# An antibody Fv against a DUF1580 protein

A tryptophan on a helix, with several arginines nearby, marks this site on a DUF1580 domain-containing protein from a Planctomycetaceae bacterium.

Target: MSIANAETKDLIPLNQAIRTEIPGEPSASTTWRWITRGLAPADDSEPRIRLAVVFVGRQCFTTRSAIREFMERATQARLARMARTQQRSTDVTDAELTAAGLRKPR

Starting Fv: VH: QVHLVQSGAEVKEPGSSVTVSCKASGGTSILYDYSWVRQAPGQGLEWMGGIYPFFGFTTSAQRFQGRVTFTADESTTTVYMDLSSLRSDDTAVYYCARLDVWPSDWKDQQIDDEKESWGQGTLVTVSS VL: EIVMTQSPATLSLSSGERATLSCRASRSVDNDLAWYQQKPGQAPRLLIYDAKKRATGFSARFAGSGSGTEFTLTISSLQSEDSAIYYCQQDDDDPPWTFGQGTKVEIK

Here is the predicted structure of the unmutated complex.
């Protein structure tokens, strides 16, 4: 869903949204990073995860739904990357057991 | 394509200050962040800090805190780095740059796609 | 601050050989890793971003790989114009966004 189609009353100035809608009050540099470069996706082949905004003149706005979607996507990507790291650790453990003769080789 | 043009080389005495300017032309330059990176002769690249004109916010690497100031002049599309209390080990080429590469994603993009761009560099020599 | 360590310091190879450059981060930077190429007297030039994506203007001979703390830049068939210093840079979540010390690639 494009934020460009959001109704005017749903738009929140970005600097206000940072303070009121996002836990942990991210720094300005962190927030700008979210809009521009974005965060690492779950799979490196996917687009980076960005907070959707719209510019009206020199002002920057977002919506509560854009923030929720961003945080959800960022969380799921983090969890997926953590799961791959845990799987690699498990695979090493299996290899160690196989090398020690405690598990049947694949 | 944004072009970054920096001020000319300077020779400074220890204890003095220097201002390096970086004028942006082309594109919508005021909405983007600018980084400053320096390179001492024969050495690697060092990120110094940056300015985020949209937020009016700056950040600097800890080793430069208290000595470096970044400013922007929107009317001239120029950003500035001021480095004070110069020492001989501040001799370097100073680059301004727009290092963030914004991906082209037409569905979600609210900002023009821009490639990274570097100024030509400004040699600052601090006499020993 | 995240320390980026590159190896080797210098890589001297013959034309046509495969160059392998390493970059290690002191803690995970996910895929927030860029490679820059710098030739004498020039500003650095973005080569690889997001660890594996090649910037416009660089041939497929350049490939980035890795994630987390270990990253590699490979040049599959070294050509004379590839002689340069290569820097990795992490640009993870928050500044400072630090560079490695560089790897010089030269043609014998």
């Amino acid at each position: 869903m494009s934020i460009a189609n959001a109704e005017t009353k749903d738009l929140i100035p970005l600097n206000q949204a940072i303070r009121t809608e996002i836990p942990g009050e991210p720094s300005a540099s962190t927030t700008w990073r979210w809009i521009t470069r974005g965060l690492a996706p779950a799979d490196d082949s996917e687009p980076r995860i960005r907070l959707a905004v719209v510019f009206v003149g020199r002002q920057c706005f977002t919506t509560r739904s854009a923030i929720r979607e961003f945080m959800e996507r960022a969380t799921q990507a983090r969890l997926a990357r953590m799961a791959r790291t845990q799987q690699r650790s498990t695979d090493v453990t299996d290899a160690e057991l196989t090398a020690a003769g405690l598990r049947k080789p694949r | 394509q944004v072009h970054l043009v920096q001020s000319g080389a300077e020779v400074k005495e220890p204890g003095s200050s220097v201002t390096v300017s970086c004028k942006a032309s082309g594109g919508t330059s005021i909405l983007y962040d600018y980084s400053w990176v320096r390179q001492a002769p024969g050495q690697g690249l060092e990120w110094m800090g940056g300015i985020y004109p949209f937020f009016g916010f700056t950040t600097s690497a800890q080793r430069f805190q208290g000595r470096v100031t970044f400013t922007a002049d929107e009317s001239t599309t120029t950003v500035y780095m001021d480095l004070s209390s110069l020492r001989s080990d501040d001799t370097a080429v100073y680059y301004c740059a727009r290092l963030d590469v914004w991906p082209s994603d037409w569905k979600d993009q609210q900002i023009d796609d821009e490639k990274e761009s570097w100024g030509q560099g400004t040699l600052v020599t601090v006499s020993s | 601050e995240i320390v980026m360590t590159q190896s080797p310091a210098t890589l001297s190879l013959s034309s046509g050989e495969r160059a392998t450059l390493s970059c290690r981060a002191s803690r995970s930077v996910d895929n927030d890793l860029a490679w820059y190429q710098q030739k004498p007297g020039q500003a650095p030039r973005l080569l690889i971003y997001d660890a594996k994506k090649r910037a416009t203007g660089f041939s497929a001979r350049f490939a980035g790989s890795g994630s987390g703390t270990e990253f590699t830049l490979t040049i599959s068939s070294l050509q004379s114009e590839d002689s340069a210093i290569y820097y990795c840079q992490q640009d993870d979540d928050d500044p400072p966004w630090t560079f490695g010390q560089g790897t010089k690639v030269e043609i014998k």

Structures and outcomes alike are computed, so each verdict reflects a score for a modelled interface rather than an experiment. Numbering runs sequentially along each chain.

## Heavy-chain Leu31Trp and light-chain Asp30Pro

This variant enlarges a CDR-H1 side chain and replaces a CDR-L1 acid with proline. The starting Fv has no reliable placement on the target, so its contacts are unknown. Predicted binding stays about the same, the placement remains uncertain, and neither replacement is kept.

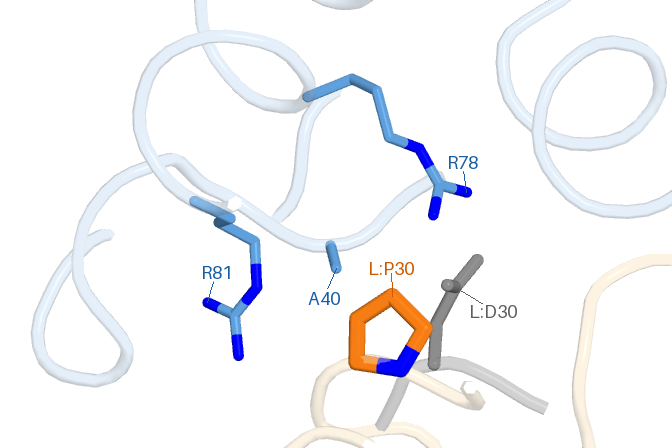
Light-chain Asp30Pro, with the old side chain gray, the new one orange, and target Ala40, Arg78 and Arg81 blue. In every panel, a dashed line is a polar contact in that particular model; only those that persist from model to model count as bonds in the text.

## Heavy-chain Trp106Phe

A CDR-H3 tryptophan with no assignable partner becomes a smaller aromatic. The variant scores about level with the start and is set aside. The phenylalanine rests against target Ile35 and Thr36, a plausible nonpolar contact that brings no clear advantage.

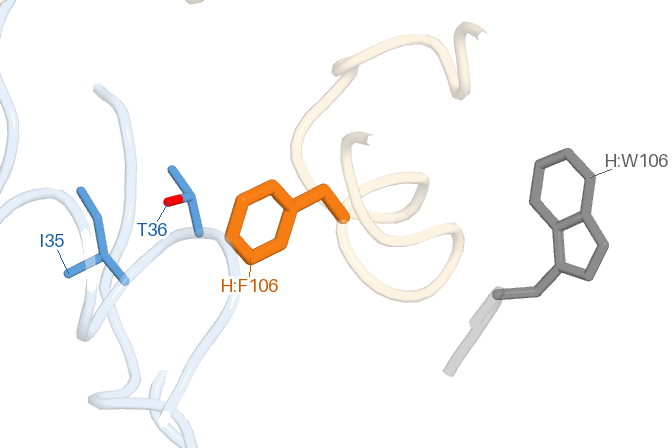
Heavy-chain Trp106Phe beside target Ile35 and Thr36, with the old binder overlaid on the new pose.

## Heavy-chain Ile30Asp

An acid replaces a CDR-H1 isoleucine whose contacts are unknown. Predicted binding is essentially unchanged. The aspartate forms a salt bridge with target Arg58, but the start remains the running best.

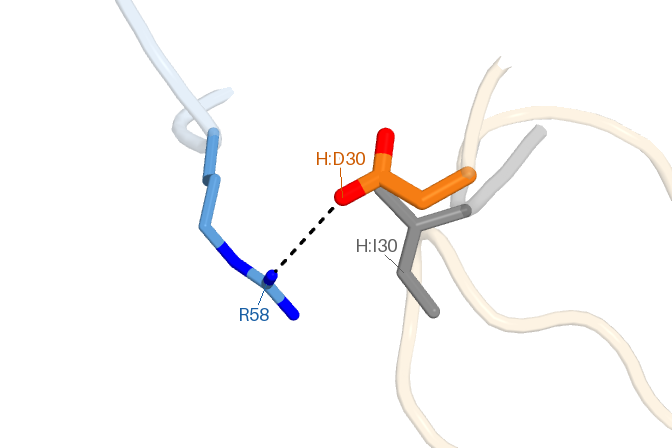
Heavy-chain Ile30Asp with target Arg58.

## Heavy-chain Gln110Pro and light-chain Asp30Glu

Proline enters CDR-H3 while the CDR-L1 acid lengthens, both at positions without established partners. This variant is predicted to bind worse and is dropped. It also lacks a dependable pose, so contacts cannot explain the decline.

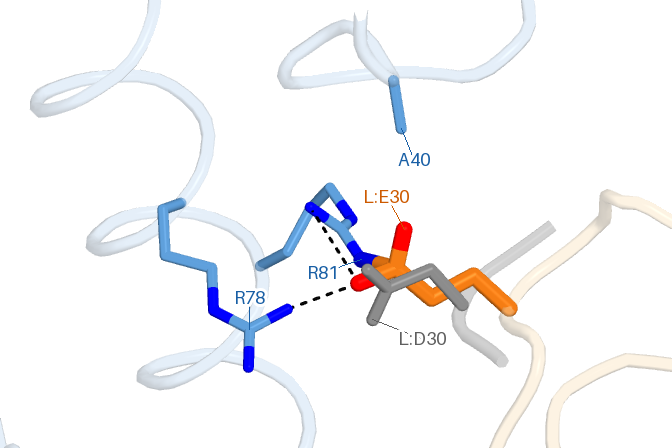
Light-chain Asp30Glu with target Ala40, Arg78 and Arg81.

## Heavy-chain Ile30Glu

The CDR-H1 isoleucine, still without known contacts, now becomes glutamate. The score hardly moves, and the start stands. No trustworthy placement emerges, and neither acid shows an advantage here.

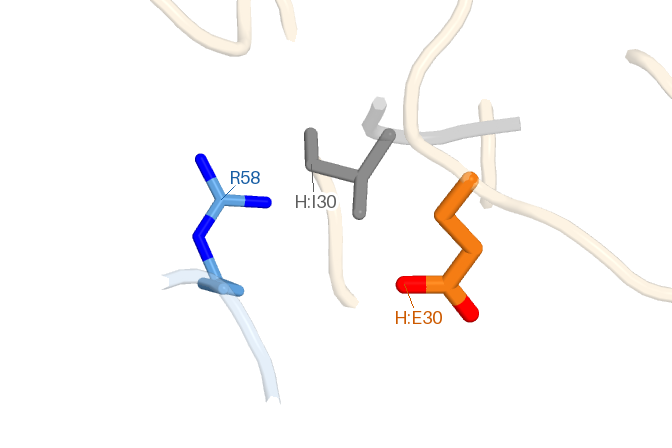
Heavy-chain Ile30Glu with target Arg58.

## Heavy-chain Glu114Arg

This replacement reverses the charge of a CDR-H3 glutamate with undefined contacts. The variant is predicted to bind far better and becomes the running best. The Fv now has a defined pose, yet the new arginine lies near target Arg37, where like charges should repel. That contact does not explain the gain, which may come indirectly from a change in loop shape.

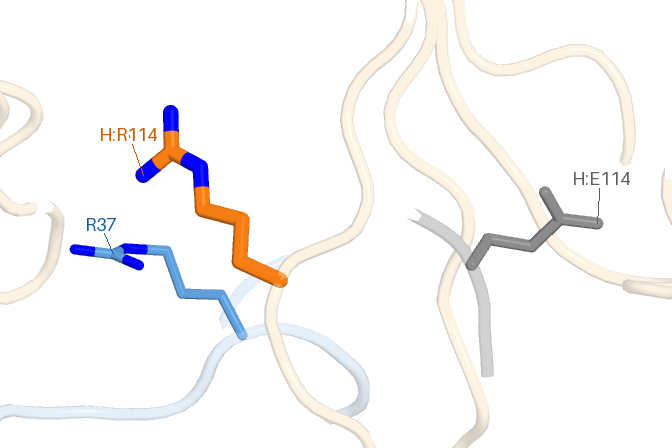
Heavy-chain Glu114Arg near target Arg37, with the old binder overlaid on the new pose.

## Heavy-chain Trp106Phe

In the running best, heavy-chain Trp106 lies against target Val54. Replacing it with phenylalanine leaves predicted binding much the same, and the variant is not kept. The smaller ring finds no stable partner, suggesting that the valine contact contributes little.

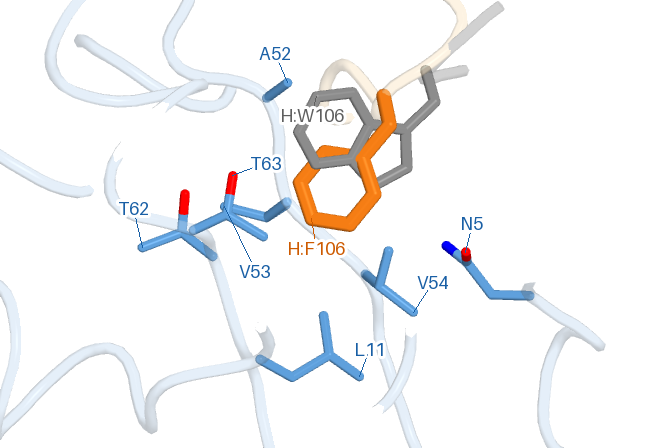
Heavy-chain Trp106Phe among target residues including Ala52, Val53, Val54 and Thr63.

## Heavy-chain Tyr52Asn and Asp105Glu

A CDR-H2 tyrosine touching target Trp32 becomes asparagine, and a CDR-H3 aspartate touching target Ile3 becomes glutamate. The pair is inferior by the score and is discarded. Asparagine still reaches the tryptophan, but glutamate has no consistent contact, and heavy-chain Trp106 leaves target Val54. Reduced aromatic packing or a shifted CDR-H3 could be responsible, and the variant cannot separate them.

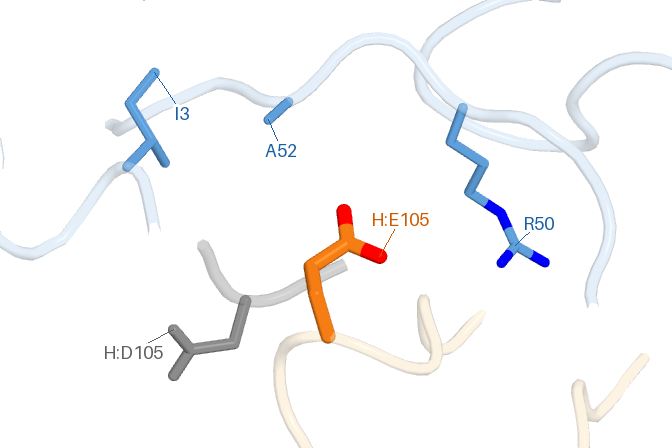
Heavy-chain Asp105Glu with target Ile3, Arg50 and Ala52.

## Heavy-chain Ser104Ala and Trp106Phe

Both replacements fall in CDR-H3, where the serine grazes target Ile35 and Arg50 and the tryptophan meets target Val54. The variant is predicted to bind better, and both are carried forward.

Alanine packs against target Arg50 and makes a backbone-to-backbone hydrogen bond with target Val53, while phenylalanine contacts target Ala52 and Thr63. Since phenylalanine alone makes little difference, the alanine probably matters, by itself or in combination. Losing the hydroxyl may let the backbones approach.

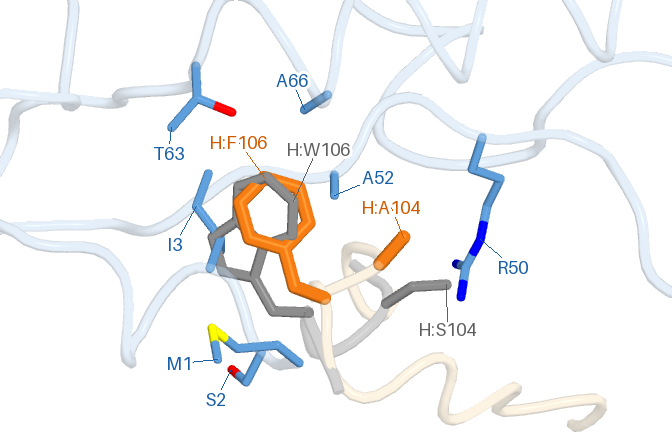
Heavy-chain Ser104Ala and Trp106Phe with target residues including Arg50, Ala52 and Thr63.

## Heavy-chain Phe55Leu

Leucine replaces a CDR-H2 phenylalanine that sits against target Trp32 and Ile35. The score is comparable, so phenylalanine stays. Leucine keeps only the tryptophan contact, while heavy-chain Ala104 gains a backbone hydrogen bond with target Ile35. A nonaromatic hydrophobic side chain appears adequate here.

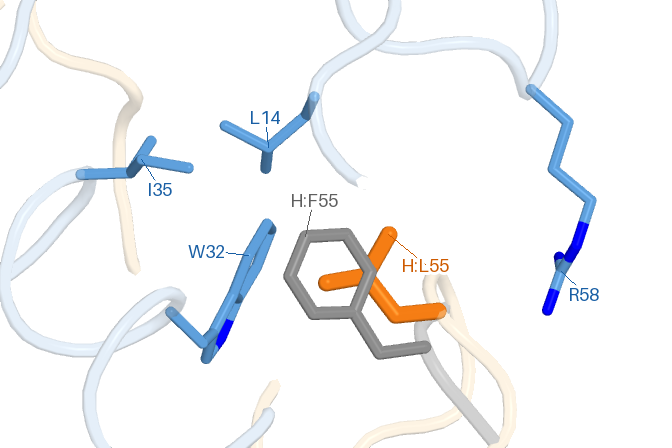
Heavy-chain Phe55Leu with target Leu14, Trp32, Ile35 and Arg58.

## Heavy-chain Lys107His and light-chain Asp32Trp

Histidine replaces a CDR-H3 lysine that brushes target Ser2. Tryptophan replaces a CDR-L1 aspartate that forms salt bridges with target Arg33, Arg37 and Arg48. By the score this variant is far inferior, and it is dropped.

Histidine has no lasting contact, and tryptophan lies against target Arg33, Leu39 and Arg48. Heavy-chain Leu99, Pro103 and Ala104 gain contacts without rescuing the result. Removing a counter-charge from the arginine cluster is the likeliest cause, although neither replacement is tested alone.

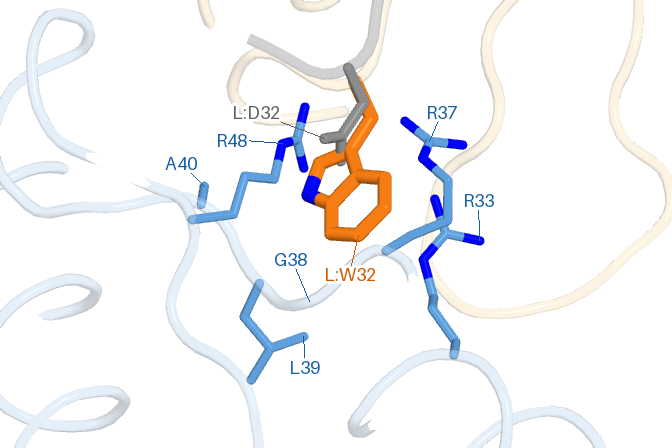
Light-chain Asp32Trp among target residues including Arg33, Arg37, Leu39 and Arg48.

## Heavy-chain Trp102Glu

This CDR-H3 tryptophan hydrogen-bonds to target Arg50 through backbone. With glutamate in its place, the variant is superior by the score and becomes the running best. The hydrogen bond persists, heavy-chain Phe55 gains packing against target Ala28 and Thr31, and heavy-chain Phe54 leaves target Arg58. Glutamate forms no salt bridge, so the gain may reflect a subtle reseating or general attraction to a basic surface.

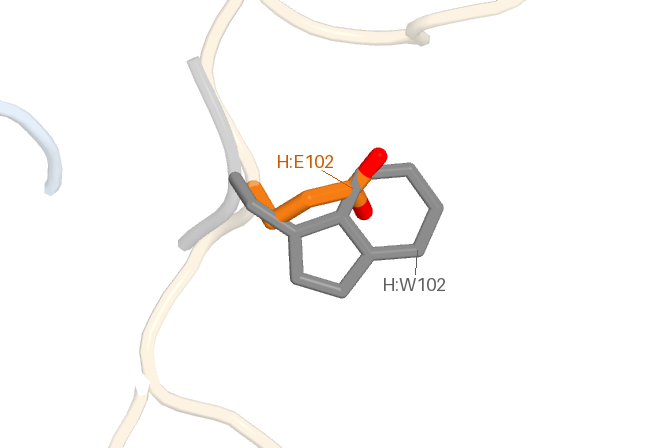
Heavy-chain Trp102Glu, with no target residue near enough to be drawn.

## Heavy-chain Asp33Thr

Threonine replaces a CDR-H1 aspartate that both touches and hydrogen-bonds to target Trp32. The variant is predicted to bind far worse, so aspartate stays. Threonine preserves the packing but loses the hydrogen bond. Heavy-chain Phe54 also regains target Arg58, and heavy-chain Phe55 loses target Ala28. The carboxylate probably accepts a bond from the indole NH in a geometry that the shorter, branched threonine cannot match.

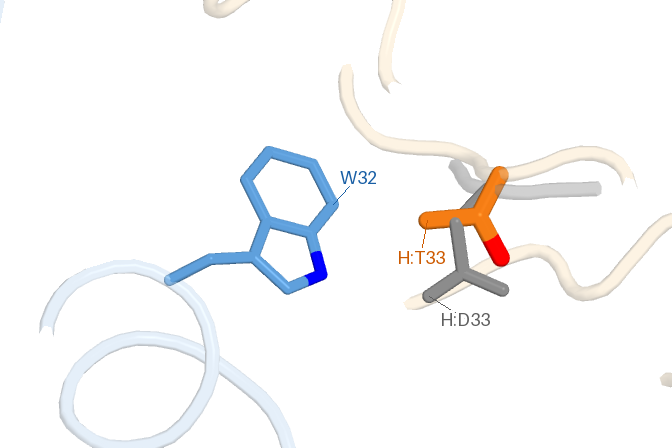
Heavy-chain Asp33Thr beside target Trp32.

## Light-chain Asp30Glu

This CDR-L1 aspartate contacts target Ala40 and Arg81 and forms salt bridges with target Arg78 and Arg81. Lengthening it to glutamate gives a variant far inferior by the score, which is not kept.

Glutamate retains target Ala40 and Arg78 but loses Arg81, which also loses its hydrogen bond with light-chain Ser67. Heavy-chain Phe55 leaves target Ala28 too. Because the charge is unchanged, reach seems decisive in this pose. The earlier variant with proline here may have escaped a penalty because the starting Fv had no settled interface to disturb.

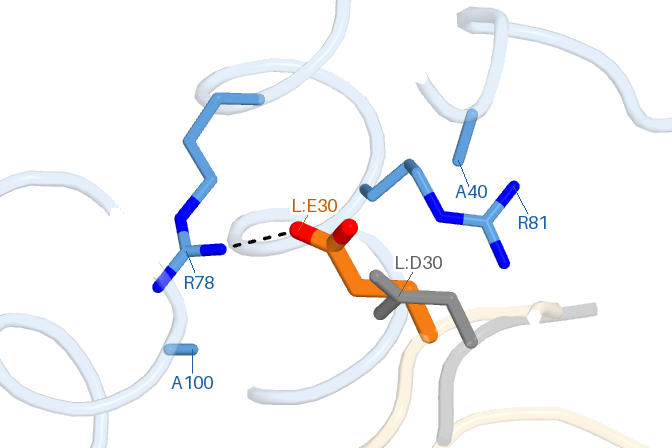
Light-chain Asp30Glu with target Ala40, Arg78, Arg81 and Ala100.

## Light-chain Asp92Tyr

Tyrosine replaces a CDR-L3 aspartate that has a backbone hydrogen bond to target Arg33. Predicted binding is about equal, and the running best stands. Tyrosine only skims target Arg33 and Arg78, light-chain Asp32 loses its bridge to target Arg33, and heavy-chain Phe54 regains target Arg58. The lost bonds seem either dispensable or compensated.

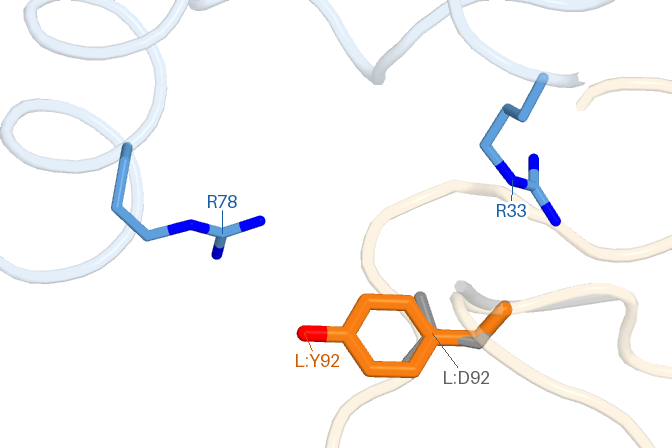
Light-chain Asp92Tyr with target Arg33 and Arg78.

## Heavy-chain Phe106Leu

The CDR-H3 phenylalanine, now touching target Ala4, becomes leucine. The variant roughly ties by the score and is not adopted. Leucine lies along target Ala52, Val53 and Val54, while heavy-chain Phe55 loses target Ala28. The position apparently accepts various hydrophobic side chains without a fixed partner.

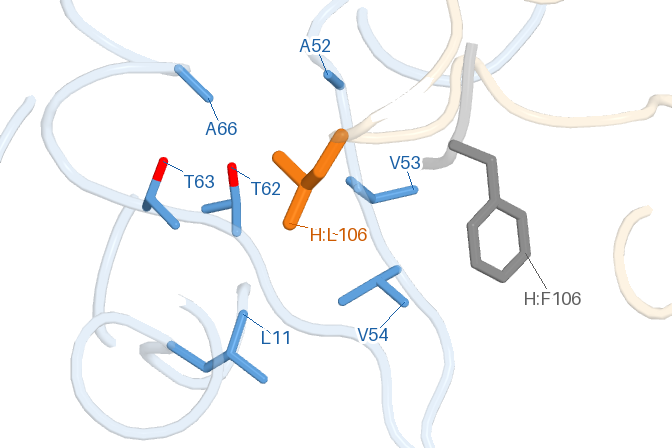
Heavy-chain Phe106Leu near target Ala52, Val53 and Val54, with the old binder overlaid on the new pose.

## The final design and what the target wants

The overall best carries heavy-chain Trp102Glu, Ser104Ala, Trp106Phe and Glu114Arg, with the light chain unchanged. It is predicted to bind far better than the start, with moderate confidence in the modelled interface.

Final Fv: VH: QVHLVQSGAEVKEPGSSVTVSCKASGGTSILYDYSWVRQAPGQGLEWMGGIYPFFGFTTSAQRFQGRVTFTADESTTTVYMDLSSLRSDDTAVYYCARLDVEPADFKDQQIDDRKESWGQGTLVTVSS VL: EIVMTQSPATLSLSSGERATLSCRASRSVDNDLAWYQQKPGQAPRLLIYDAKKRATGFSARFAGSGSGTEFTLTISSLQSEDSAIYYCQQDDDDPPWTFGQGTKVEIK

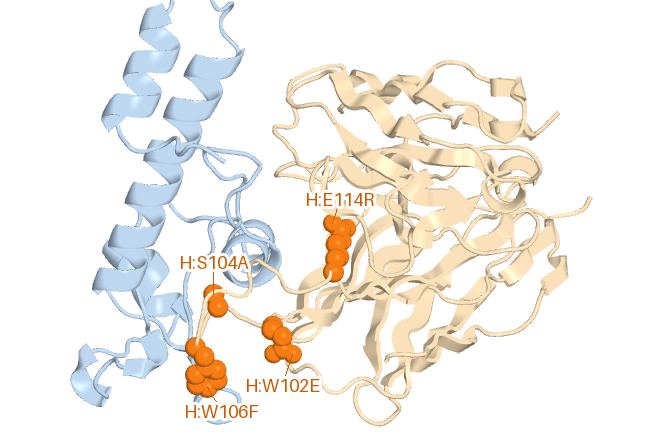
The final complex, with the target pale blue, the binder pale orange and side chains that differ from the start as orange spheres.

Around target Trp32, the predictions favor a hydrogen-bonding aspartate at heavy-chain position 33, within a largely nonpolar surround of heavy-chain Leu31, Tyr52, Phe54, Phe55 and Phe57. Opposite the target's arginines they favor short acids: light-chain Asp30 for target Arg78 and Arg81, and probably light-chain Asp32 for target Arg37 and Arg48. Light-chain Asp50 and Asp91 add salt bridges but remain untested.

In heavy-chain CDR-H3, the predictions favor Arg114, whose large benefit is unexplained, along with Glu102 and a small Ala104, tested only together with Phe106. Heavy-chain positions 55 and 106 tolerate leucine, and light-chain position 92 tolerates tyrosine.

The predictions argue against threonine at heavy-chain position 33 and glutamate at light-chain position 30. On the weaker evidence of paired replacements, they also discourage trading light-chain Asp32 for a bulky aromatic, or shrinking heavy-chain Tyr52 while lengthening heavy-chain Asp105.